# Reading a minibinder's interface with dihydroneopterin aldolase

The binder covers a largely helical surface of dihydroneopterin aldolase, a folate biosynthesis enzyme, here from Pseudomonadota. Alanines, leucines, a glycine and a tyrosine lie among charged side chains, and the 92-residue binder meets them with four strands and their loops. All structures and outcomes described here are computed predictions, not measurements.

Target sequence: MVEYTILLEGLEVTIGLGIHDHERATPQRVAVSVWLTCAYDAVPADLIEAVVDYDYLRAGIRALAATRHIELQETLCEEVARLALAADPRVRSVKVRSMKLDVYPDARVGCEVERMRD

Starting binder sequence: MKKKLSGTVLVEPLGKKYIVVVLIFDENGRVDAMLHIKIRKSAMPKEEAERKAEEKVKEIVEEGEVSEELLLEKFSEILSKDPNVSIKVYVN

In silico complex, binder last:
């Protein structure tokens, strides 16, 4: 068995996120990063179907962000983790980080979760 | 049995293909189902796929139920154009 980490790092979305009135009124920039720990039986062949397809993950995150206001960064991270684990059965675990980019001029705030396949 | 669902369709370019993403949400805003379809541009125009997917999502929302079988049935025409599909229903 061989393990690889697949990264989708720093995907910027404009999303309704947060509990404050100004956050509900105006979407904000959020960077989403996902680390997928993938297990293969052997080193993958040089073919697209031999590896996890992150196109579905990117499209899914963008669709999630476009749909509705999400109250908590924790909820966003959980839903992204659910999407990532569903993307391919070879995904053993995921780490998701969301980062609000517009809250402070000199700092970023975010949430990070790690989930494993049951 | 009839749930308060909502849904969205997103279509993204992907080279010679495009990907149709369908998300169905429960009344709490959690994803109940998702459908991802990669379609060749030569097999169906993007605008047509988007319109048809939006129509089927509206039907699902009005009917208030979602399942893998229902998604396969509702999207059968689009699915007949490309076998590259990913489907997940979380709660049923």
């Amino acid at each position: 068995m061989v393990e690889y980490t697949i990264l989708l790092e720093g995907l910027e979305v404009t999303i309704g996120l947060g509990i404050h009135d100004h956050e509900r009124a105006t979407p904000q920039r959020v960077a989403v990063s996902v680390w997928l720990t993938c297990a293969y039986d052997a080193v993958p062949a040089d073919l697209i179907e031999a590896v996890v397809d992150y196109d579905y993950l990117r499209a899914g995150i963008r669709a999630l962000a476009a749909t509705r206001h999400i109250e908590l960064q924790e909820t966003l991270c959980e839903e992204v983790a659910r999407l990532a684990l569903a993307a391919d059965p070879r995904v053993r675990s995921v780490k998701v980080r969301s980062m609000k980019l517009d809250v402070y001029p000199d700092a970023r705030v975010g949430c990070e979760v790690e989930r494993m396949r049951d | 049995m009839k749930k308060k669902l909502s849904g969205t369709v997103l279509v993204e370019p992907l080279g010679k293909k495009y990907i149709v993403v369908v998300l169905i949400f429960d009344e709490n805003g959690r994803v109940d189902a998702m459908l991802h379809i990669k379609i060749r541009k030569s097999a169906m125009p993007k605008e047509e796929a988007e319109r048809k997917a939006e129509e089927k999502v509206k039907e699902i929302v009005e009917e208030g139920e979602v399942s893998e079988e229902l998604l396969l049935e509702k999207f059968s025409e689009i699915l007949s154009k490309d076998p590259n599909v990913s489907i997940k229903v979380y709660v049923n």

Every substitution is in the binder. Each mutant is made from the best design so far and compared with it, and a substitution is carried forward only where stated.

## The binder's loops

The predicted outcome of changing valine 85 to asparagine is no real change in binding. In its loop, Val85 only grazes the target's Tyr56, and asparagine finds no lasting partner. Nearby contacts rearrange, but this position appears to contribute little itself.

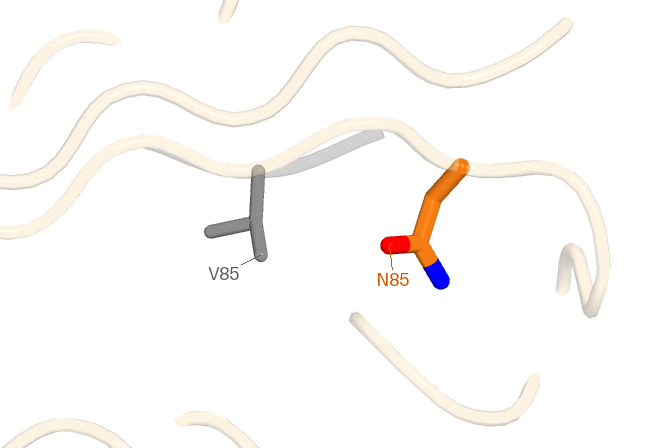
Valine 85 to asparagine, with the old binder overlaid on the new pose, the old side chain gray and the new one orange; target residues, otherwise blue, are too distant to appear. Here and below, any dashes link polar atoms that lie close in one sampled model; the discussion ignores those that don't recur across predictions.

If valine 31 is changed to isoleucine, the binder is expected to bind better. This loop residue keeps its backbone hydrogen bonds to the target's Glu79 and Arg82, and with one more carbon it now reaches the target's Leu83. Adding hydrophobic contact to an already anchored loop plausibly explains the gain. Ile31 is carried forward.

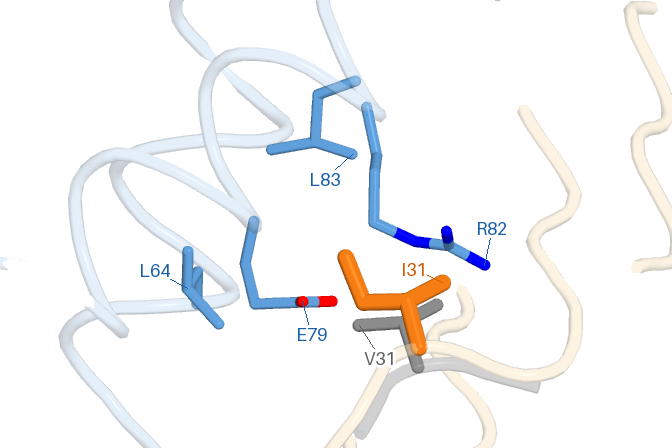
Valine 31 to isoleucine, beside target residues Leu64, Glu79, Arg82 and Leu83.

Changing aspartate 26 to glutamate does essentially nothing to predicted binding. Asp26, also in a loop, just brushes the target's Arg68. Glutamate offers the same charge on a longer side chain but makes no consistent contact.

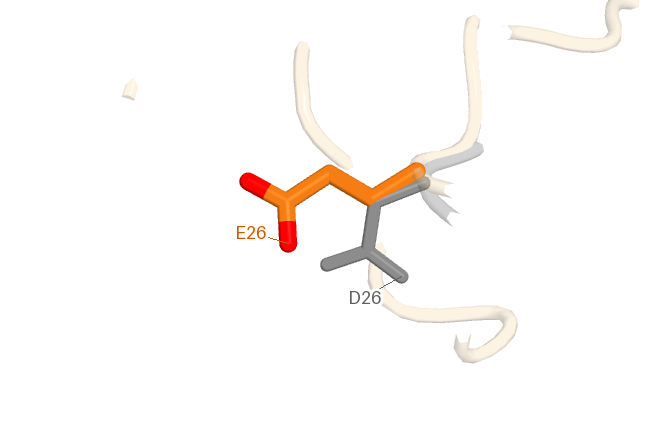
Aspartate 26 to glutamate, with no target residue near enough to draw.

## The second strand and the target's alanines

In the leucine 23 to isoleucine mutant, modelled recognition of the target is poorer. Both side chains rest against the target's Ala63 and Leu64, so their contacts do not explain the loss. Isoleucine branches closer to the backbone, and that shape may fit less comfortably.

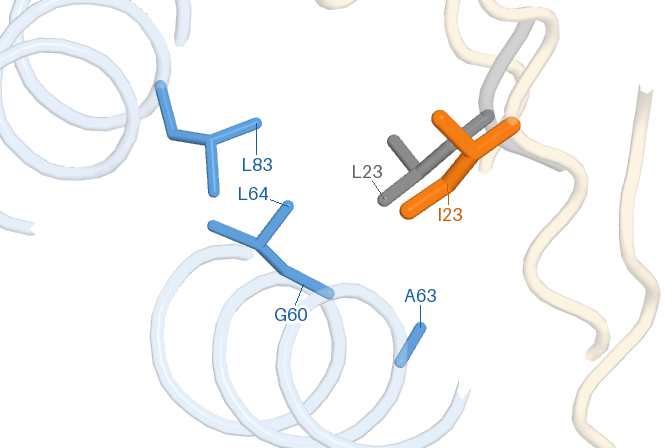
Leucine 23 to isoleucine, with target residues Gly60, Ala63, Leu64 and Leu83.

The outcome of changing valine 21 to arginine is a large loss of predicted binding. Val21 lies against the target's Ala59 and Ala63, whereas the mutant cannot be placed reliably on the target. A long, charged side chain probably finds neither room nor a partner over these small, nonpolar residues.

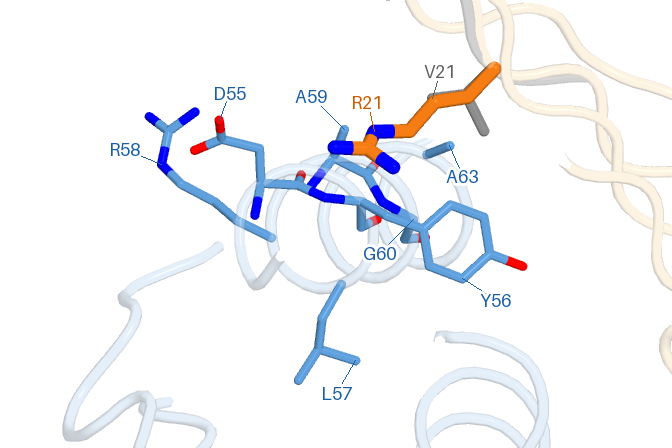
Valine 21 to arginine, overlaid on the earlier design's pose, with target residues including Tyr56, Ala59, Gly60 and Ala63.

## Around the target's arginines

With asparagine 92 changed to methionine, the binder is expected to bind no differently. Its last residue goes from skimming the target's Arg82 to lying against Arg82, Leu83 and Ala86. Elsewhere, the binder's Leu14 and Ile19 lose contacts, which may cancel any benefit.

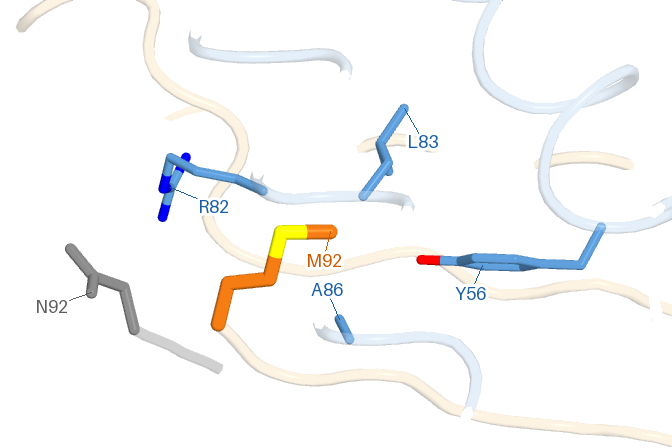
Asparagine 92 to methionine, with target residues Tyr56, Arg82, Leu83 and Ala86.

Changing glutamate 12 to arginine sharply reduces predicted binding. On the first strand, Glu12 forms salt bridges with the target's Arg58 and Arg62. The mutant has no dependable bound structure, but charge reversal is a likely cause, since it would replace attraction to these arginines with repulsion.

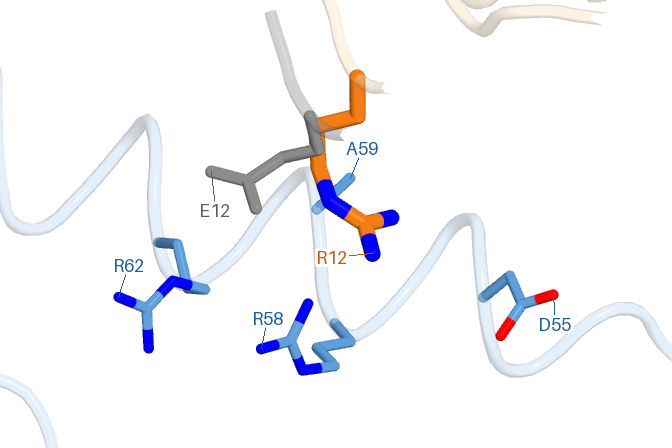
Glutamate 12 to arginine, with target residues Asp55, Arg58, Ala59 and Arg62.

In the glutamate 12 to tyrosine mutant, predicted recognition is poorer. Tyrosine touches the target's Ala59 but gives up the salt bridges, and the binder's Leu14 and Ile19 also lose contacts. That a neutral replacement does harm too suggests the negative charge itself is useful.

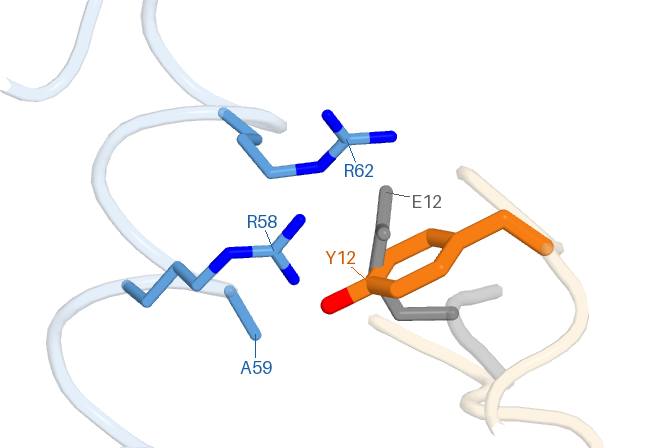
Glutamate 12 to tyrosine, with target residues Arg58, Ala59 and Arg62.

The computed outcome of changing isoleucine 31 to arginine is a large loss of binding. Arginine gains a salt bridge to the target's Glu79 but loses the backbone hydrogen bond to that residue and the contact with the target's Leu83. It also brings positive charge close to the target's Arg82. The new salt bridge apparently cannot repay these costs.

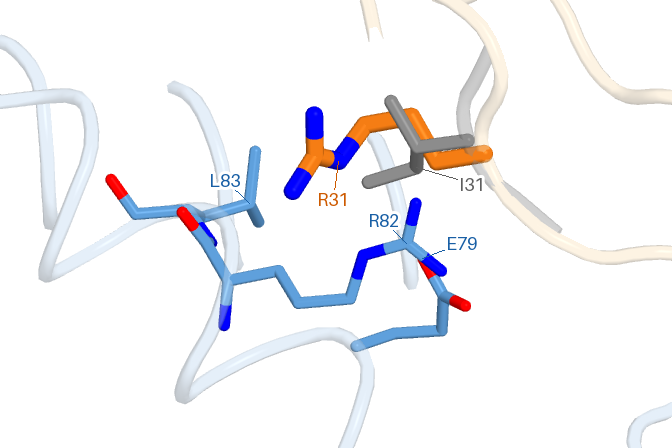
Isoleucine 31 to arginine, with target residues Glu79, Arg82 and Leu83.

## The first two strands over the target's Ala59

If valine 21 is changed to threonine, the binder is predicted to bind far better. Threonine has nearly the same shape, with a hydroxyl replacing a methyl group. It stays against the target's Ala63 and leaves Ala59, while the binder's Thr8 gains contact with the target's Thr67. These modest shifts do not explain so large a gain. Thr21 is carried forward alongside Ile31.

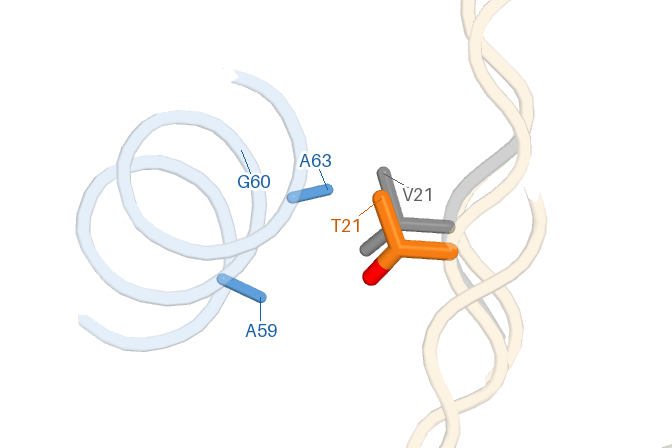
Valine 21 to threonine, with target residues Ala59, Gly60 and Ala63.

Changing glutamate 12 to tryptophan greatly reduces modelled binding. The ring spreads over the target's Ala59, Arg62 and Ala63, but the salt bridges disappear, and the binder's Leu23 and Phe25 lose touch with the target's Leu64. Besides removing the charge, the bulky group may disturb how the strands sit.

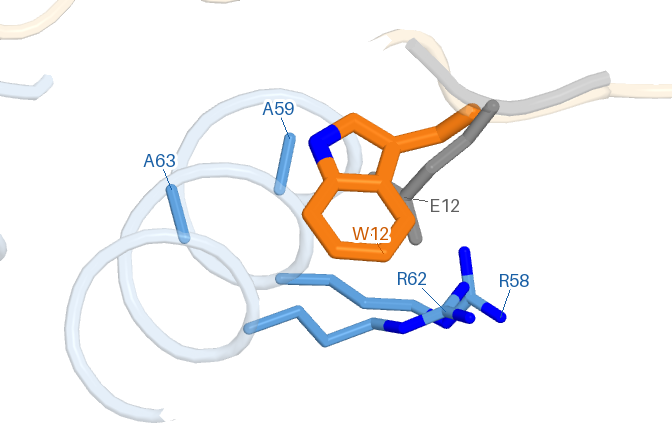
Glutamate 12 to tryptophan, with target residues Arg58, Ala59, Arg62 and Ala63.

In the isoleucine 19 to valine mutant, predicted recognition is intact. Ile19, on the second strand, leans on the target's Asp55, while the shorter valine only just reaches the target's Ala59. The lost contact seems dispensable.

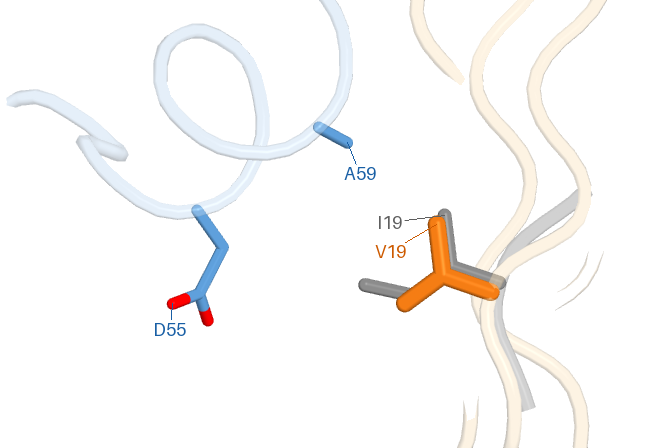
Isoleucine 19 to valine, with target residues Asp55 and Ala59.

## The third and fourth strands and the chain's end

The predicted outcome of changing methionine 34 to phenylalanine is no real change in binding. From the third strand, Met34 touches the target's Tyr56, Gly60 and Leu83; phenylalanine keeps Leu83 and exchanges the others for Ala86. This looks like an even trade of hydrophobic contacts.

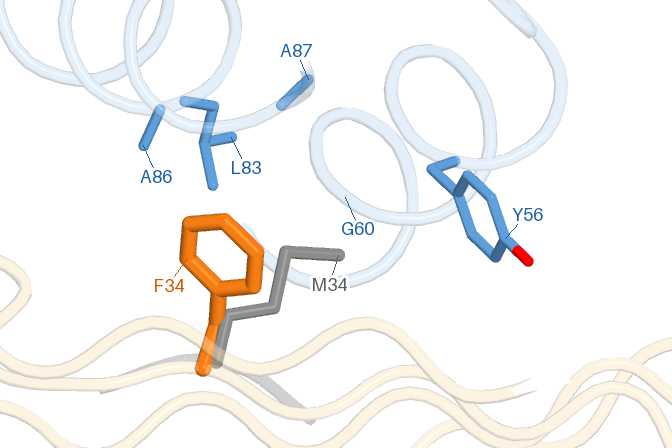
Methionine 34 to phenylalanine, with target residues Tyr56, Gly60, Leu83, Ala86 and Ala87.

With tyrosine 90 changed to methionine, the binder is expected to bind about as well. This fourth-strand position loses its hydrogen bond to the target's Arg82, but methionine lies along the target's Arg82, Leu83 and Ala86. Broader packing may make up for the missing bond.

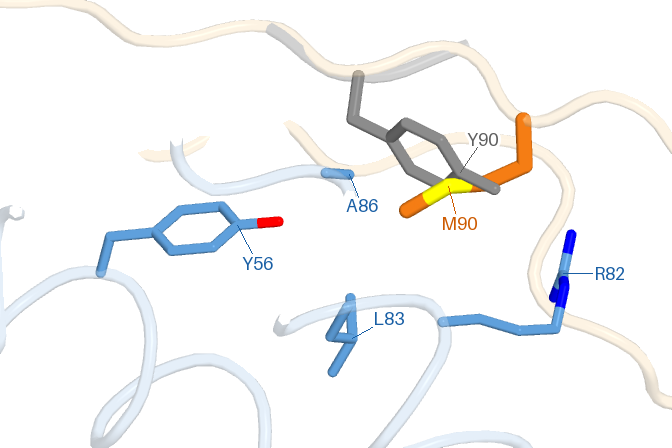
Tyrosine 90 to methionine, with the old binder overlaid on the new pose beside target residues Tyr56, Arg82, Leu83 and Ala86.

Changing asparagine 92 to arginine does essentially nothing to computed binding. In the best design so far, Asn92 hydrogen-bonds to the target's Arg82; arginine instead rests against it, despite their like charges. A chain end may be mobile and exposed enough to tolerate this, as it does methionine.

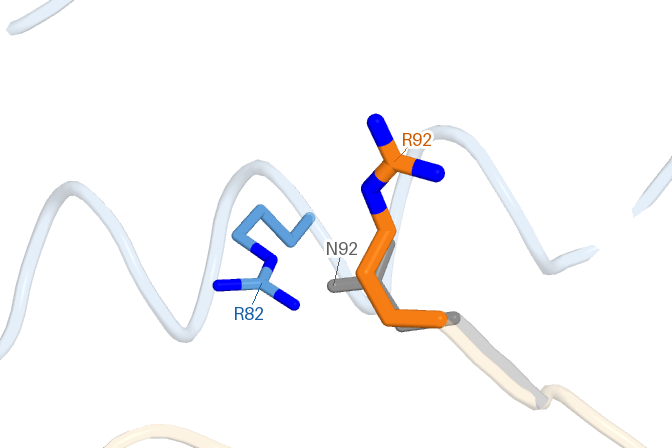
Asparagine 92 to arginine, beside the target's Arg82.

In the histidine 36 to glycine mutant, predicted recognition is better. His36, on the third strand, presses against the target's Asp55 and Tyr56, whereas glycine hardly reaches Tyr56. However, the binder's Ile19 and Lys38 now meet that tyrosine, and its Thr21 meets the target's Ala59. Removing the ring may let these neighbours settle closer. Gly36 is carried forward with Thr21 and Ile31.

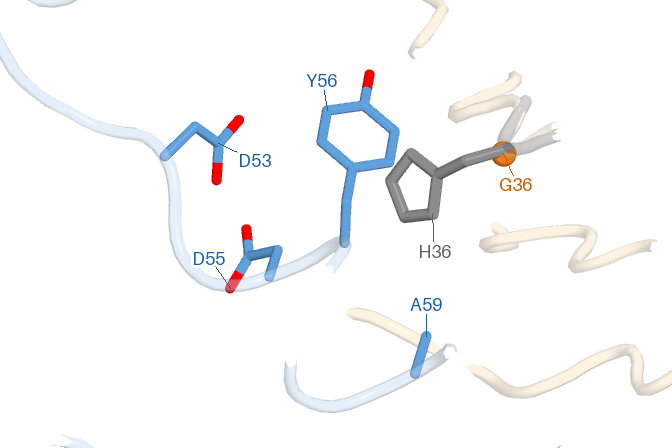
Histidine 36 to glycine, with target residues Asp53, Asp55, Tyr56 and Ala59.

The outcome of changing lysine 88 to leucine is no appreciable change in predicted binding. Both side chains reach from the fourth strand to the target's Tyr56 and Ala87. Leucine lacks lysine's hydrogen bond to the backbone of that alanine, so the bond appears to add little.

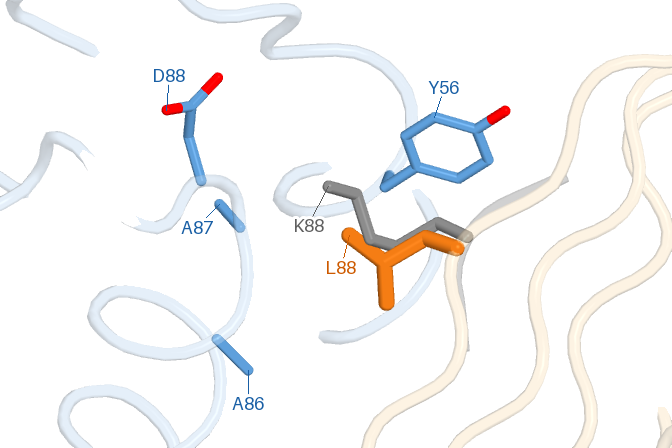
Lysine 88 to leucine, with target residues Tyr56, Ala86, Ala87 and Asp88.

## Beside the target's Asp55 and Tyr56

If threonine 21 is changed to phenylalanine, the binder is expected to bind worse. Threonine sits over the target's Ala59 and Ala63, while the ring shifts to Tyr56, Ala59 and Gly60. The binder's Met34 loses the target's Tyr56 and Leu83, and the binder's Ile19 loses the target's Asp55. Crowding is a reasonable inference, and it also fits the result with arginine here.

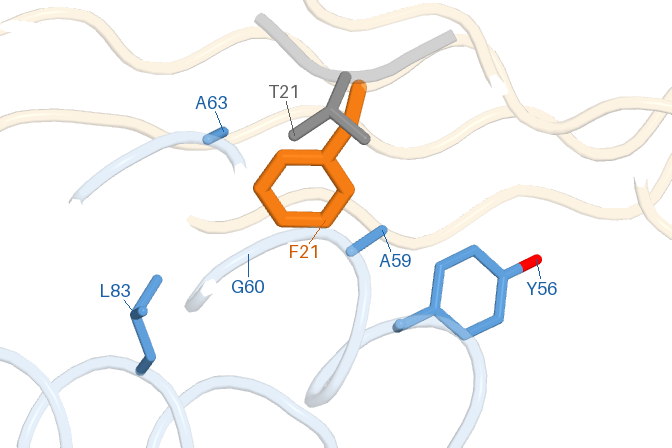
Threonine 21 to phenylalanine, with target residues Tyr56, Ala59, Gly60, Ala63 and Leu83.

Changing leucine 14 to histidine leaves modelled binding essentially as it is. This first-strand position stays against the target's Asp55 and adds a hydrogen bond to it. Meanwhile, the binder's Ile19 loses contact with the target's Asp55, Tyr56 and Ala59, perhaps offsetting the new bond.

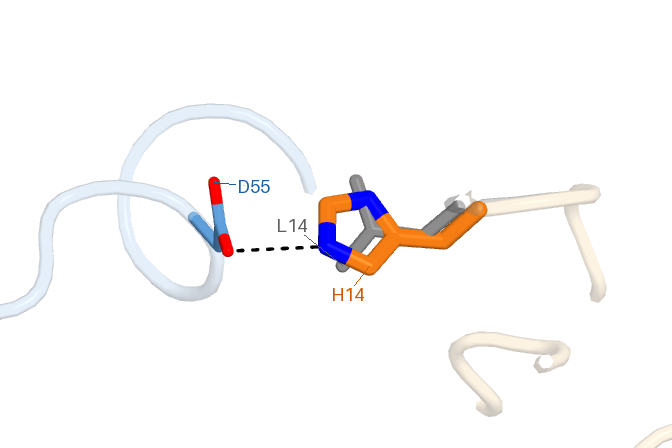
Leucine 14 to histidine, beside the target's Asp55.

## The whole interface

The best design overall combines valine 21 to threonine, valine 31 to isoleucine and histidine 36 to glycine. It is predicted to bind far better than the starting design, and its interface is modelled with confidence.

Final binder sequence: MKKKLSGTVLVEPLGKKYIVTVLIFDENGRIDAMLGIKIRKSAMPKEEAERKAEEKVKEIVEEGEVSEELLLEKFSEILSKDPNVSIKVYVN

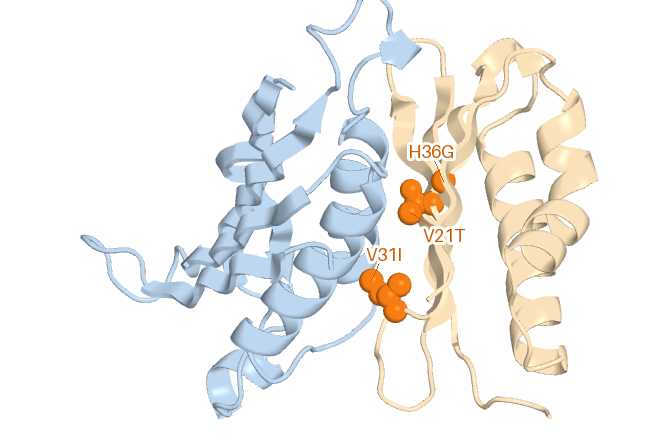
The final complex, with the target pale blue, the binder pale orange and the side chains that differ from the start as orange spheres.

The predictions favor compact residues where the binder's strands cross the target's Tyr56, Ala59 and Ala63: threonine at binder position 21 and glycine at 36. They favor leucine at 23, against the target's Ala63 and Leu64, and isoleucine at 31, where the backbone bonds to the target's Glu79 and Arg82 and the side chain reaches its Leu83. Binder position 12 does best with negatively charged glutamate facing the target's Arg62. The binder's Lys38 likewise pairs with the target's Asp53 and Asp55, and its Leu10 and Phe25 add hydrophobic contact, although no mutant tests them.

Binder positions 14, 19, 26, 34, 85, 88, 90 and 92 tolerate the substitutions tried, with no clear predicted benefit. The predictions argue against bulky side chains at 21, isoleucine at 23, arginine at 31, and positive or aromatic replacements for the glutamate at 12.